User: Which surface of the bacterial Immunity protein 35 does this nanobody cover?
Target: MTPQTFRKKPVEIQARQLTAENVAEVAEWCGGLNVADLEWDYSQGAYYVPDGGGYVFAPFKTPGLVIRTLEGDHFAELTSFVICGVKGEFYSCKADIFAATYERI
Starting nanobody: QVQLVESGGGLVQAGGSLRLSCAASGRISSTEYTGWFRQAPGKERDIVAAISWSGDEAYYADSVKGRFTISRDNAKNTVYLQMNSLKPEDTAVYYCNAIPDGSYYYPSDVSWGQGTQVTVSS

Predicted structure:
Amino acid sequence: MTPQTFRKKPVEIQARQLTAENVAEVAEWCGGLNVADLEWDYSQGAYYVPDGGGYVFAPFKTPGLVIRTLEGDHFAELTSFVICGVKGEFYSCKADIFAATYERI
Amino acid sequence: QVQLVESGGGLVQAGGSLRLSCAASGRISSTEYTGWFRQAPGKERDIVAAISWSGDEAYYADSVKGRFTISRDNAKNTVYLQMNSLKPEDTAVYYCNAIPDGSYYYPSDVSWGQGTQVTVSS
Repeated sequence: MTPQTFRKKPVEIQARQLTAENVAEVAEWCGGLNVADLEWDYSQGAYYVPDGGGYVFAPFKTPGLVIRTLEGDHFAELTSFVICGVKGEFYSCKADIFAATYERI
Repeated sequence: QVQLVESGGGLVQAGGSLRLSCAASGRISSTEYTGWFRQAPGKERDIVAAISWSGDEAYYADSVKGRFTISRDNAKNTVYLQMNSLKPEDTAVYYCNAIPDGSYYYPSDVSWGQGTQVTVSS
């Protein structure tokens, strides 16, 4: 069976690029956790996330944001875009992917 | 399903060099880092270096910056840790492991191999 071709319907989303200056504000906007408020565990090489006893990897205390996505907590580094999708769900993507897939209107 | 096996350890005099290998037996996810960790006698295990799947991003603990280099050879499914200018305080068992890039995980999801012993004598 051969693959079929589809075209994705256009949608509009809201997004904010993470910077050192806005990370706390973006955390509040998306309901995420600023990693500056988290503990780094050297034995795991990761930030400890207190709500569930698990971890998110961020290389060597790299600054950024933990985003509470539908698929679980995920680390977004500075320069990433935090996106509010059409159903109000939050997620992120790296800046080069965002530039390739979204445009300002 | 993926097994990571450490090798290349040994006894070396201070100032010497060793290259550790971390060989994967299966496919490594493009969303994972490979990390090198070490555990010295009587101390907790600490991360030493990490490299992205692409090899474009490499990170180091301050204690090894400028002396250690992490690299990967995707044709051989192997990650290397080149250790130069070795010091007695580098003596430890060295472990490698896959680290989920940005994803949430539990410590119970991580298994550790036997590691490879590095001993640096004066």

Advisor: It covers the target's strand from Gly53 to Phe57, the flanking loops around Gln44 and Pro59, and the nearby Asp73. The binder's CDR3 pairs with that strand, backbone to backbone. Numbering is sequential along each chain, with no antibody scheme. All structures and outcomes here are computed, and none is measured.

User: What about replacing the binder's Tyr106 with Phe?

Advisor: Tyr106 lies in CDR3 against the target's Gly53 and Gly54. The calculation disfavors this mutant relative to the start. Phe covers the same glycines, so the contacts do not explain why the hydroxyl matters.

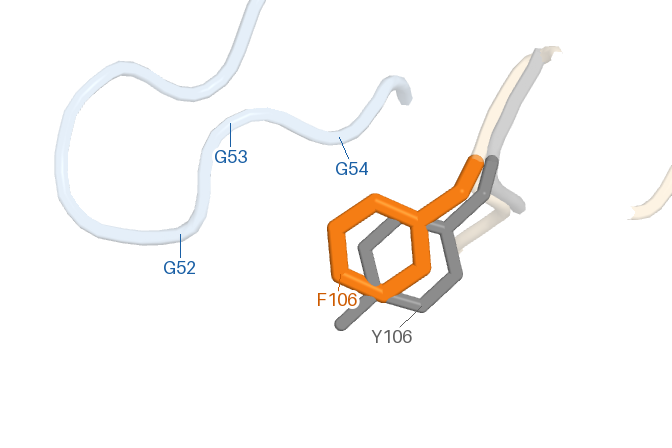
Tyr106 to Phe beside target Gly52, Gly53 and Gly54, with the old side chain gray, the new one orange and target residues blue. Throughout, dashed lines are the polar contacts of just the one model drawn; the text follows the consensus of the predictions, so the two can differ.

User: And Tyr105 to Arg, next door?

Advisor: Tyr105 rests on the target's Ala46 and Tyr55, pairs with the Tyr55 backbone and hydrogen-bonds to the Gln44 backbone. Arg is strongly disfavored, and no reliable binding pose emerges. A flexible, charged chain is probably a poor substitute for a ring on this largely nonpolar patch.

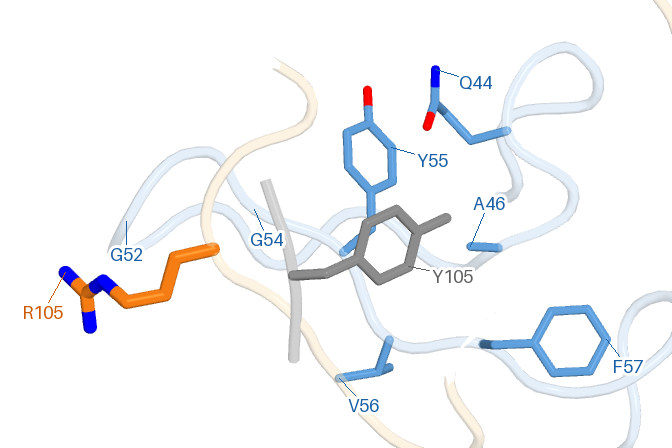
Tyr105 to Arg, overlaid on the earlier pose, near target Gln44, Ala46 and Tyr55.

User: How do Tyr33 to Lys and Ile99 to Glu fare together?

Advisor: Tyr33 in CDR1 and Ile99 in CDR3 both lean on the target's Phe57, and Tyr33 also reaches its Pro59. The pair is heavily disfavored by the calculation, which cannot place the binder with confidence. Charges beside an aromatic ring may be costly to bury, though neither replacement is isolated.

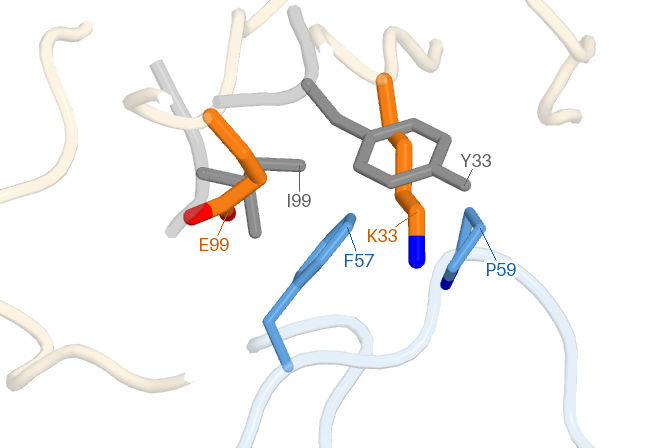
Tyr33 to Lys and Ile99 to Glu near target Phe57 and Pro59.

User: What happens with Ser103 to Gly, Tyr104 to Phe and Tyr105 to Phe?

Advisor: In CDR3, Ser103 only grazes the target. Tyr104 touches the target's Val49, Gly54, Val56 and Asp73, and both tyrosines hydrogen-bond to target backbone. The calculation favors this mutant, making it the best design so far. Gly103 pairs with the target's Phe57 backbone, Phe104 gains its Gly52 and Tyr55, and Phe105 gains its Phe57. The binder's Asp101 also bonds to the target's His74 backbone. Closer packing may outweigh the lost hydroxyl bonds, but the credit belongs to the set.

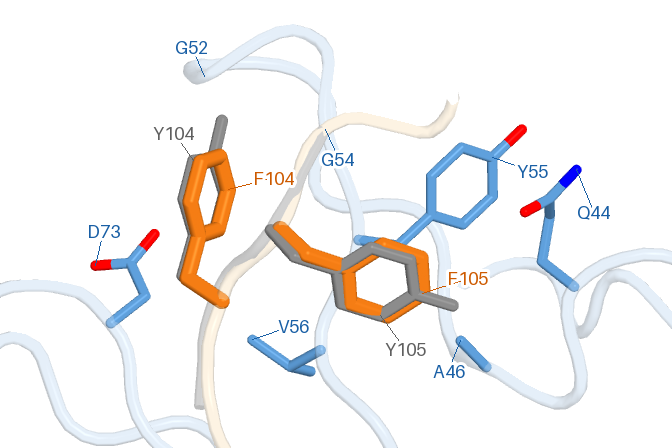
Tyr104 to Phe and Tyr105 to Phe near target Gln44, Gly54, Tyr55 and Asp73.

User: Building on that, what does Asp101 to Glu do?

Advisor: Besides that backbone bond, Asp101 in CDR3 forms a salt bridge with the target's Lys94. This replacement is disfavored. Glu keeps both interactions, but its longer chain comes close to the target's Glu77, suggesting repulsion between like charges.

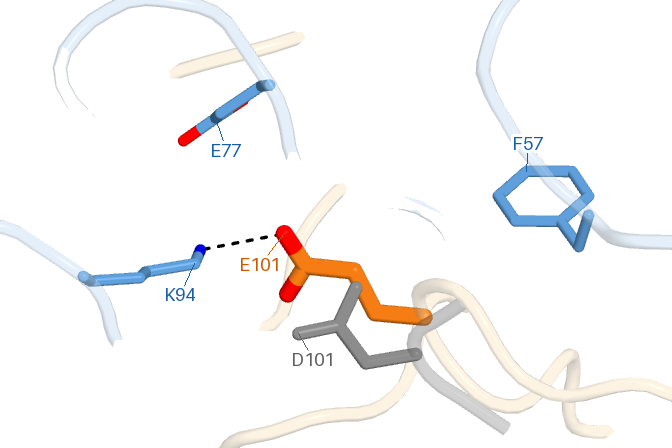
Asp101 to Glu near target Phe57, Glu77 and Lys94.

User: And Asp56 to Ser, Gly103 to Ser and Phe105 to Arg?

Advisor: Asp56 in CDR2 has no lasting target contact, while Gly103 and Phe105 pair with the target's strand. The calculation disfavors the combination by a wide margin and finds no dependable pose. Arg105 is the likeliest cause, since it had that effect alone.

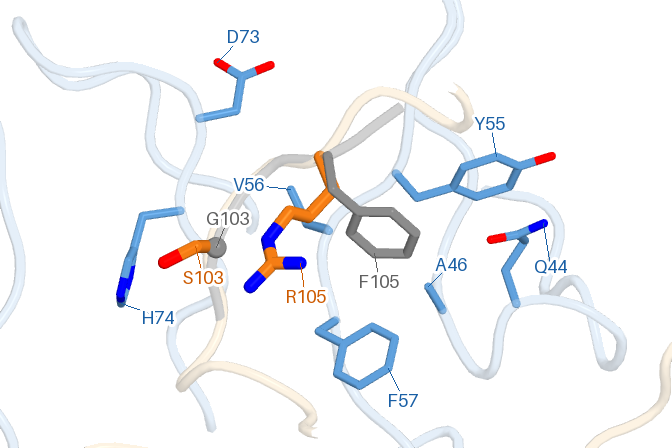
Phe105 to Arg and Gly103 to Ser near target Ala46, Tyr55, Phe57 and His74.

User: What about Ile99 to Trp?

Advisor: Ile99 sits against the target's Phe57. Trp is favored by the calculation and joins the best design so far. It keeps that contact, and the binder's framework Phe37 now meets the target's Gln44 and Gly45. The broad indole plausibly fills the space beside the target's Phe57 more fully.

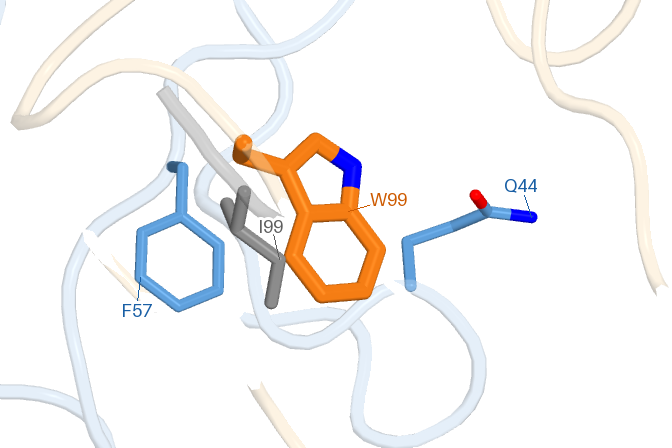
Ile99 to Trp near target Gln44 and Phe57.

User: How do Ala50 to Lys and Gly102 to Tyr compare?

Advisor: Ala50 in CDR2 just brushes the target's Phe60, and Gly102 in CDR3 bonds to the target's Phe75 backbone. The calculation favors the pair, and both carry forward. Lys50 hydrogen-bonds to the backbone of target Gly45, Ala58 and Pro59 and lies along its Phe57, whereas Tyr102 has no steady partner.

The binder's Trp99 and Phe104 gain bonds to the backbone of target Gln44 and Asp73, respectively. The binder's Tyr33 leaves target Pro59, its Asp101 loses the bond to target His74, and its Glu57 no longer sits near the like-charged target Glu77. Backbone carbonyls are good partners for a lysine's amino group, which may explain the gain, although this mutant cannot separate the two replacements.

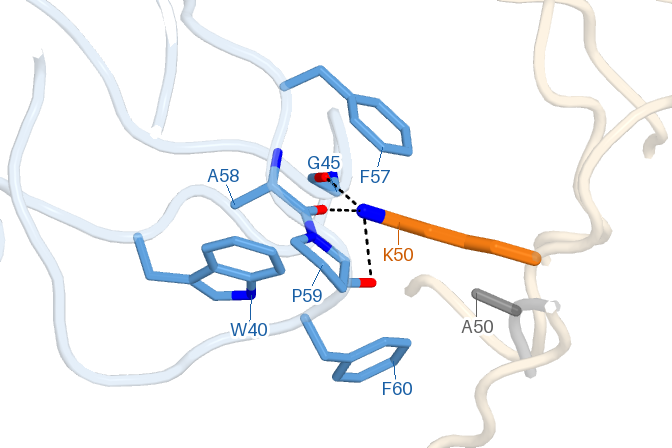
Ala50 to Lys among target Gly45, Phe57, Ala58, Pro59 and Phe60.

User: And Glu32 to Tyr?

Advisor: Glu32 in CDR1 has no regular contact with the target. Tyr is strongly disfavored by the calculation, yet makes none either. Elsewhere, the binder's Tyr102 gains target Pro59 and Phe75, while its Ile47, Trp99 and Tyr106 lose links to target Tyr42, Gln44 and Gly54, respectively. The effect seems indirect, and the contacts leave its size unexplained.

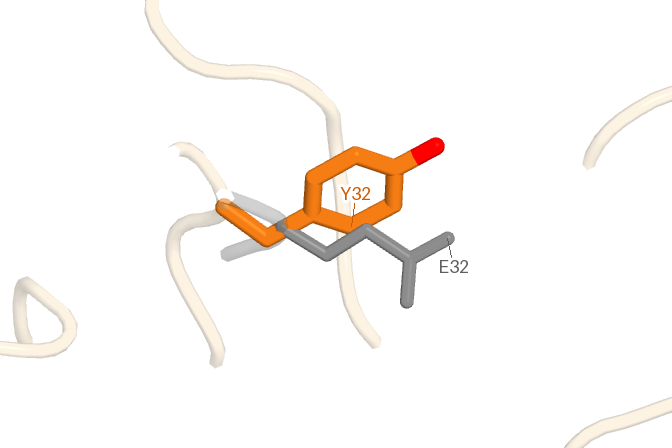
Glu32 to Tyr, with no target residue close enough to draw.

User: What does Tyr33 to Asn do?

Advisor: Tyr33 now touches just the target's Phe57. The calculation disfavors Asn. It still reaches that ring, but the binder's Ile47 loses its packing against the target's Tyr42. A small polar amide probably covers an aromatic neighbor less well.

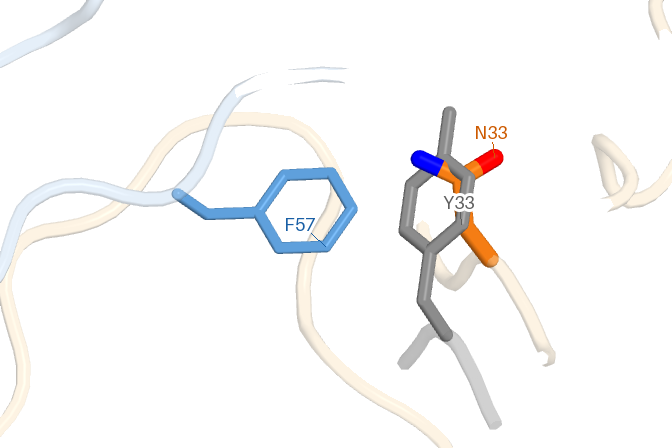
Tyr33 to Asn beside target Phe57.

User: And taking Tyr102 back to Gly?

Advisor: Tyr102 has no consistent target partner. The mutant is neither favored nor disfavored, so Tyr stays. Gly skims the target's Phe57 and His74, and the binder's Lys50 loses its packing on that Phe57. Since removing the ring changes so little, the earlier gain likely comes from Lys50.

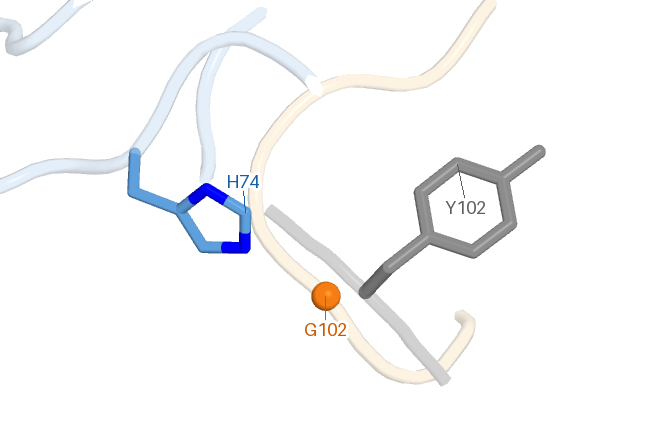
Tyr102 to Gly near target His74.

User: How about Tyr33 to Arg, Lys50 to Asn and Phe105 to Leu?

Advisor: All three original residues touch the target's Phe57, and Lys50 also bonds to target backbone. This mutant is sharply disfavored, with no trustworthy pose. Asn may be too short for those bonds, and two rings are gone, but the blame cannot be divided.

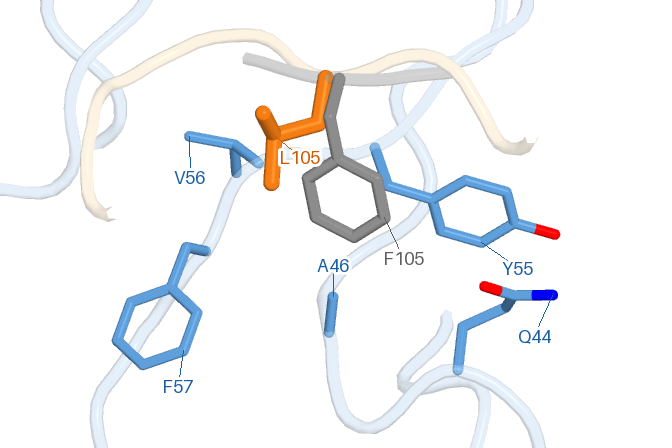
Phe105 to Leu, overlaid on the earlier pose, near target Ala46, Tyr55 and Phe57.

User: What of Tyr33 to Lys, Tyr59 to Arg and Gly103 to Ile?

Advisor: Tyr33 and Gly103 meet the target's Phe57, while Tyr59 in CDR2 covers its Pro59 and Phe60. The calculation strongly disfavors the trio. Those contacts persist, Arg59 adds a salt bridge to the target's Glu77, and Ile103 presses on its Asp73 and His74. However, the binder's Phe104 loses its backbone bond to target Asp73. Crowding by Ile is one possible cause, and the loss of two rings is another.

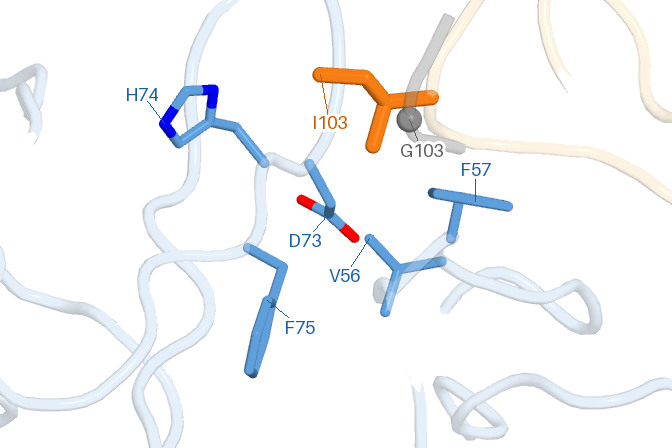
Gly103 to Ile near target Phe57, Asp73 and His74.

User: And Phe104 to Tyr, Phe105 to Tyr and Tyr106 to Arg?

Advisor: These CDR3 rings line the target from Gly52 to Phe57. Together the replacements are heavily disfavored. Tyr104 bonds to the backbone of target Gly52 and Gly54, and Tyr105 to that of target Gln44, but Arg106 hardly reaches the glycines. The added hydrogen bonds do not rescue the mutant, and losing a flat ring at 106 may contribute.

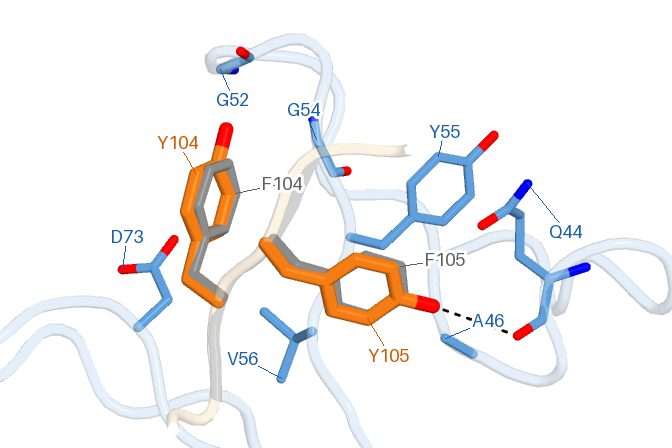
Phe104 to Tyr and Phe105 to Tyr near target Gln44, Gly52, Gly54 and Tyr55.

User: What happens with Tyr59 to Asn, Phe105 to Arg and Pro107 to Ser?

Advisor: Tyr59 covers the target's Pro59 and Phe60, while Phe105 and Pro107 in CDR3 share its Tyr55. The calculation disfavors this mutant greatly and settles on no pose. That fits the other Arg105 mutants, so it says little about the accompanying replacements.

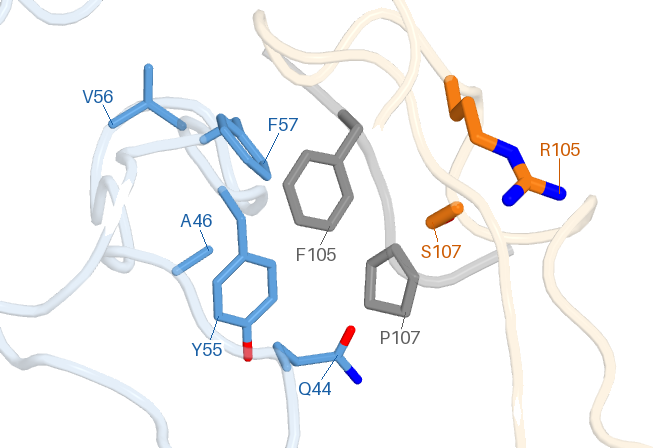
Phe105 to Arg and Pro107 to Ser, overlaid on the earlier pose, near target Gln44, Ala46 and Tyr55.

User: And Tyr59 to Thr with Tyr106 to Ser?

Advisor: Tyr59 rests on the target's Pro59 and Phe60, and Tyr106 on its Gly53 and Gly54. The pair is strongly disfavored by the calculation, leaving the pose uncertain. Small polar side chains presumably leave both patches exposed, though either loss could dominate.

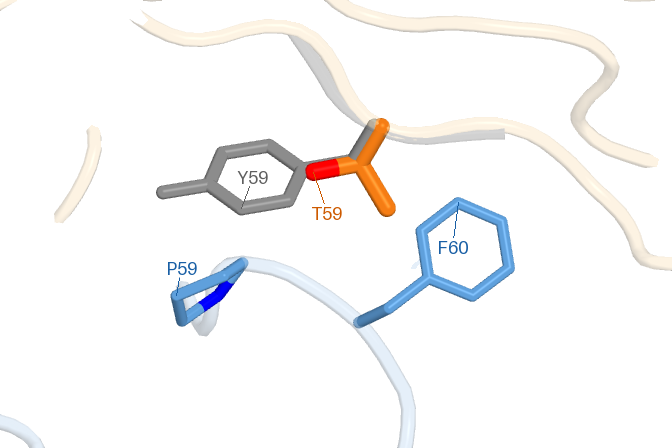
Tyr59 to Thr, overlaid on the earlier pose, near target Pro59 and Phe60.

User: What about Gly103 to Ser, Phe104 to Tyr and Tyr106 to Ser?

Advisor: Gly103 and Phe104 bond to the backbone of target Phe57 and Asp73, and Tyr106 covers the target's glycines. The calculation markedly disfavors the mutant and offers no convincing pose. The starting design holds a pose with Ser103 and Tyr104, so suspicion falls on Ser106, although it is not isolated.

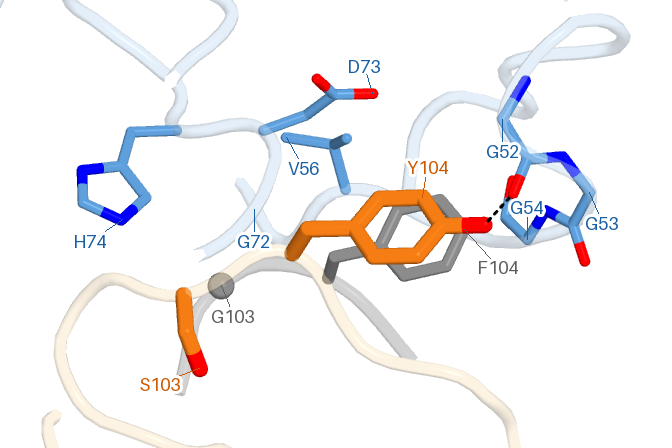
Phe104 to Tyr and Gly103 to Ser near target Gly54, Val56, Asp73 and His74.

User: Which design is best overall, and what does this target want?

Advisor: The best carries Lys50, Trp99, Tyr102, Gly103, Phe104 and Phe105. The calculation strongly favors it over the start and is confident of its interface, though real binding is unknown.
Final nanobody: QVQLVESGGGLVQAGGSLRLSCAASGRISSTEYTGWFRQAPGKERDIVAKISWSGDEAYYADSVKGRFTISRDNAKNTVYLQMNSLKPEDTAVYYCNAWPDYGFFYPSDVSWGQGTQVTVSS

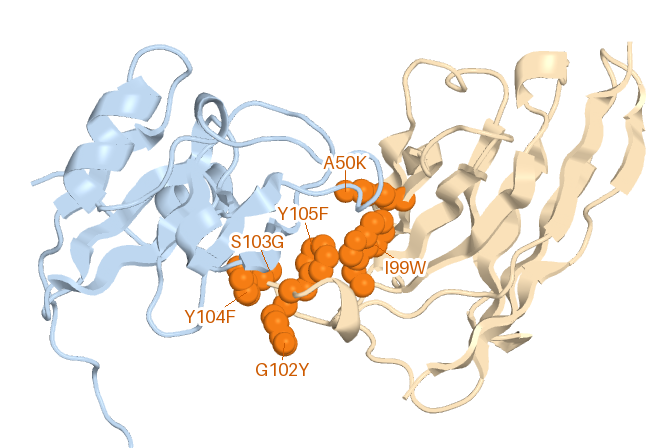
The final complex, with the target pale blue, the binder pale orange and side chains that differ from the start as orange spheres.

The predictions favor a CDR3 that pairs with the target's backbone and covers it with rings: Gly103, Phe104 and Phe105 as a set, then Tyr106 over the target's glycines. They favor aromatic Tyr33 and Trp99 around the target's Phe57, and a long Lys50 reaching backbone carbonyls. The binder's Phe37, Arg45, Ile47, Tyr59 and Pro107 complete the interface, although none is varied alone. Position 102 accepts either Gly or Tyr.

The predictions argue against Arg at binder position 105, Glu at 101, Asn at 33, Phe at 106 and Tyr at 32. More broadly, they disfavor trading interface rings for charged or small polar side chains, even in mutants that gain a salt bridge or hydrogen bonds.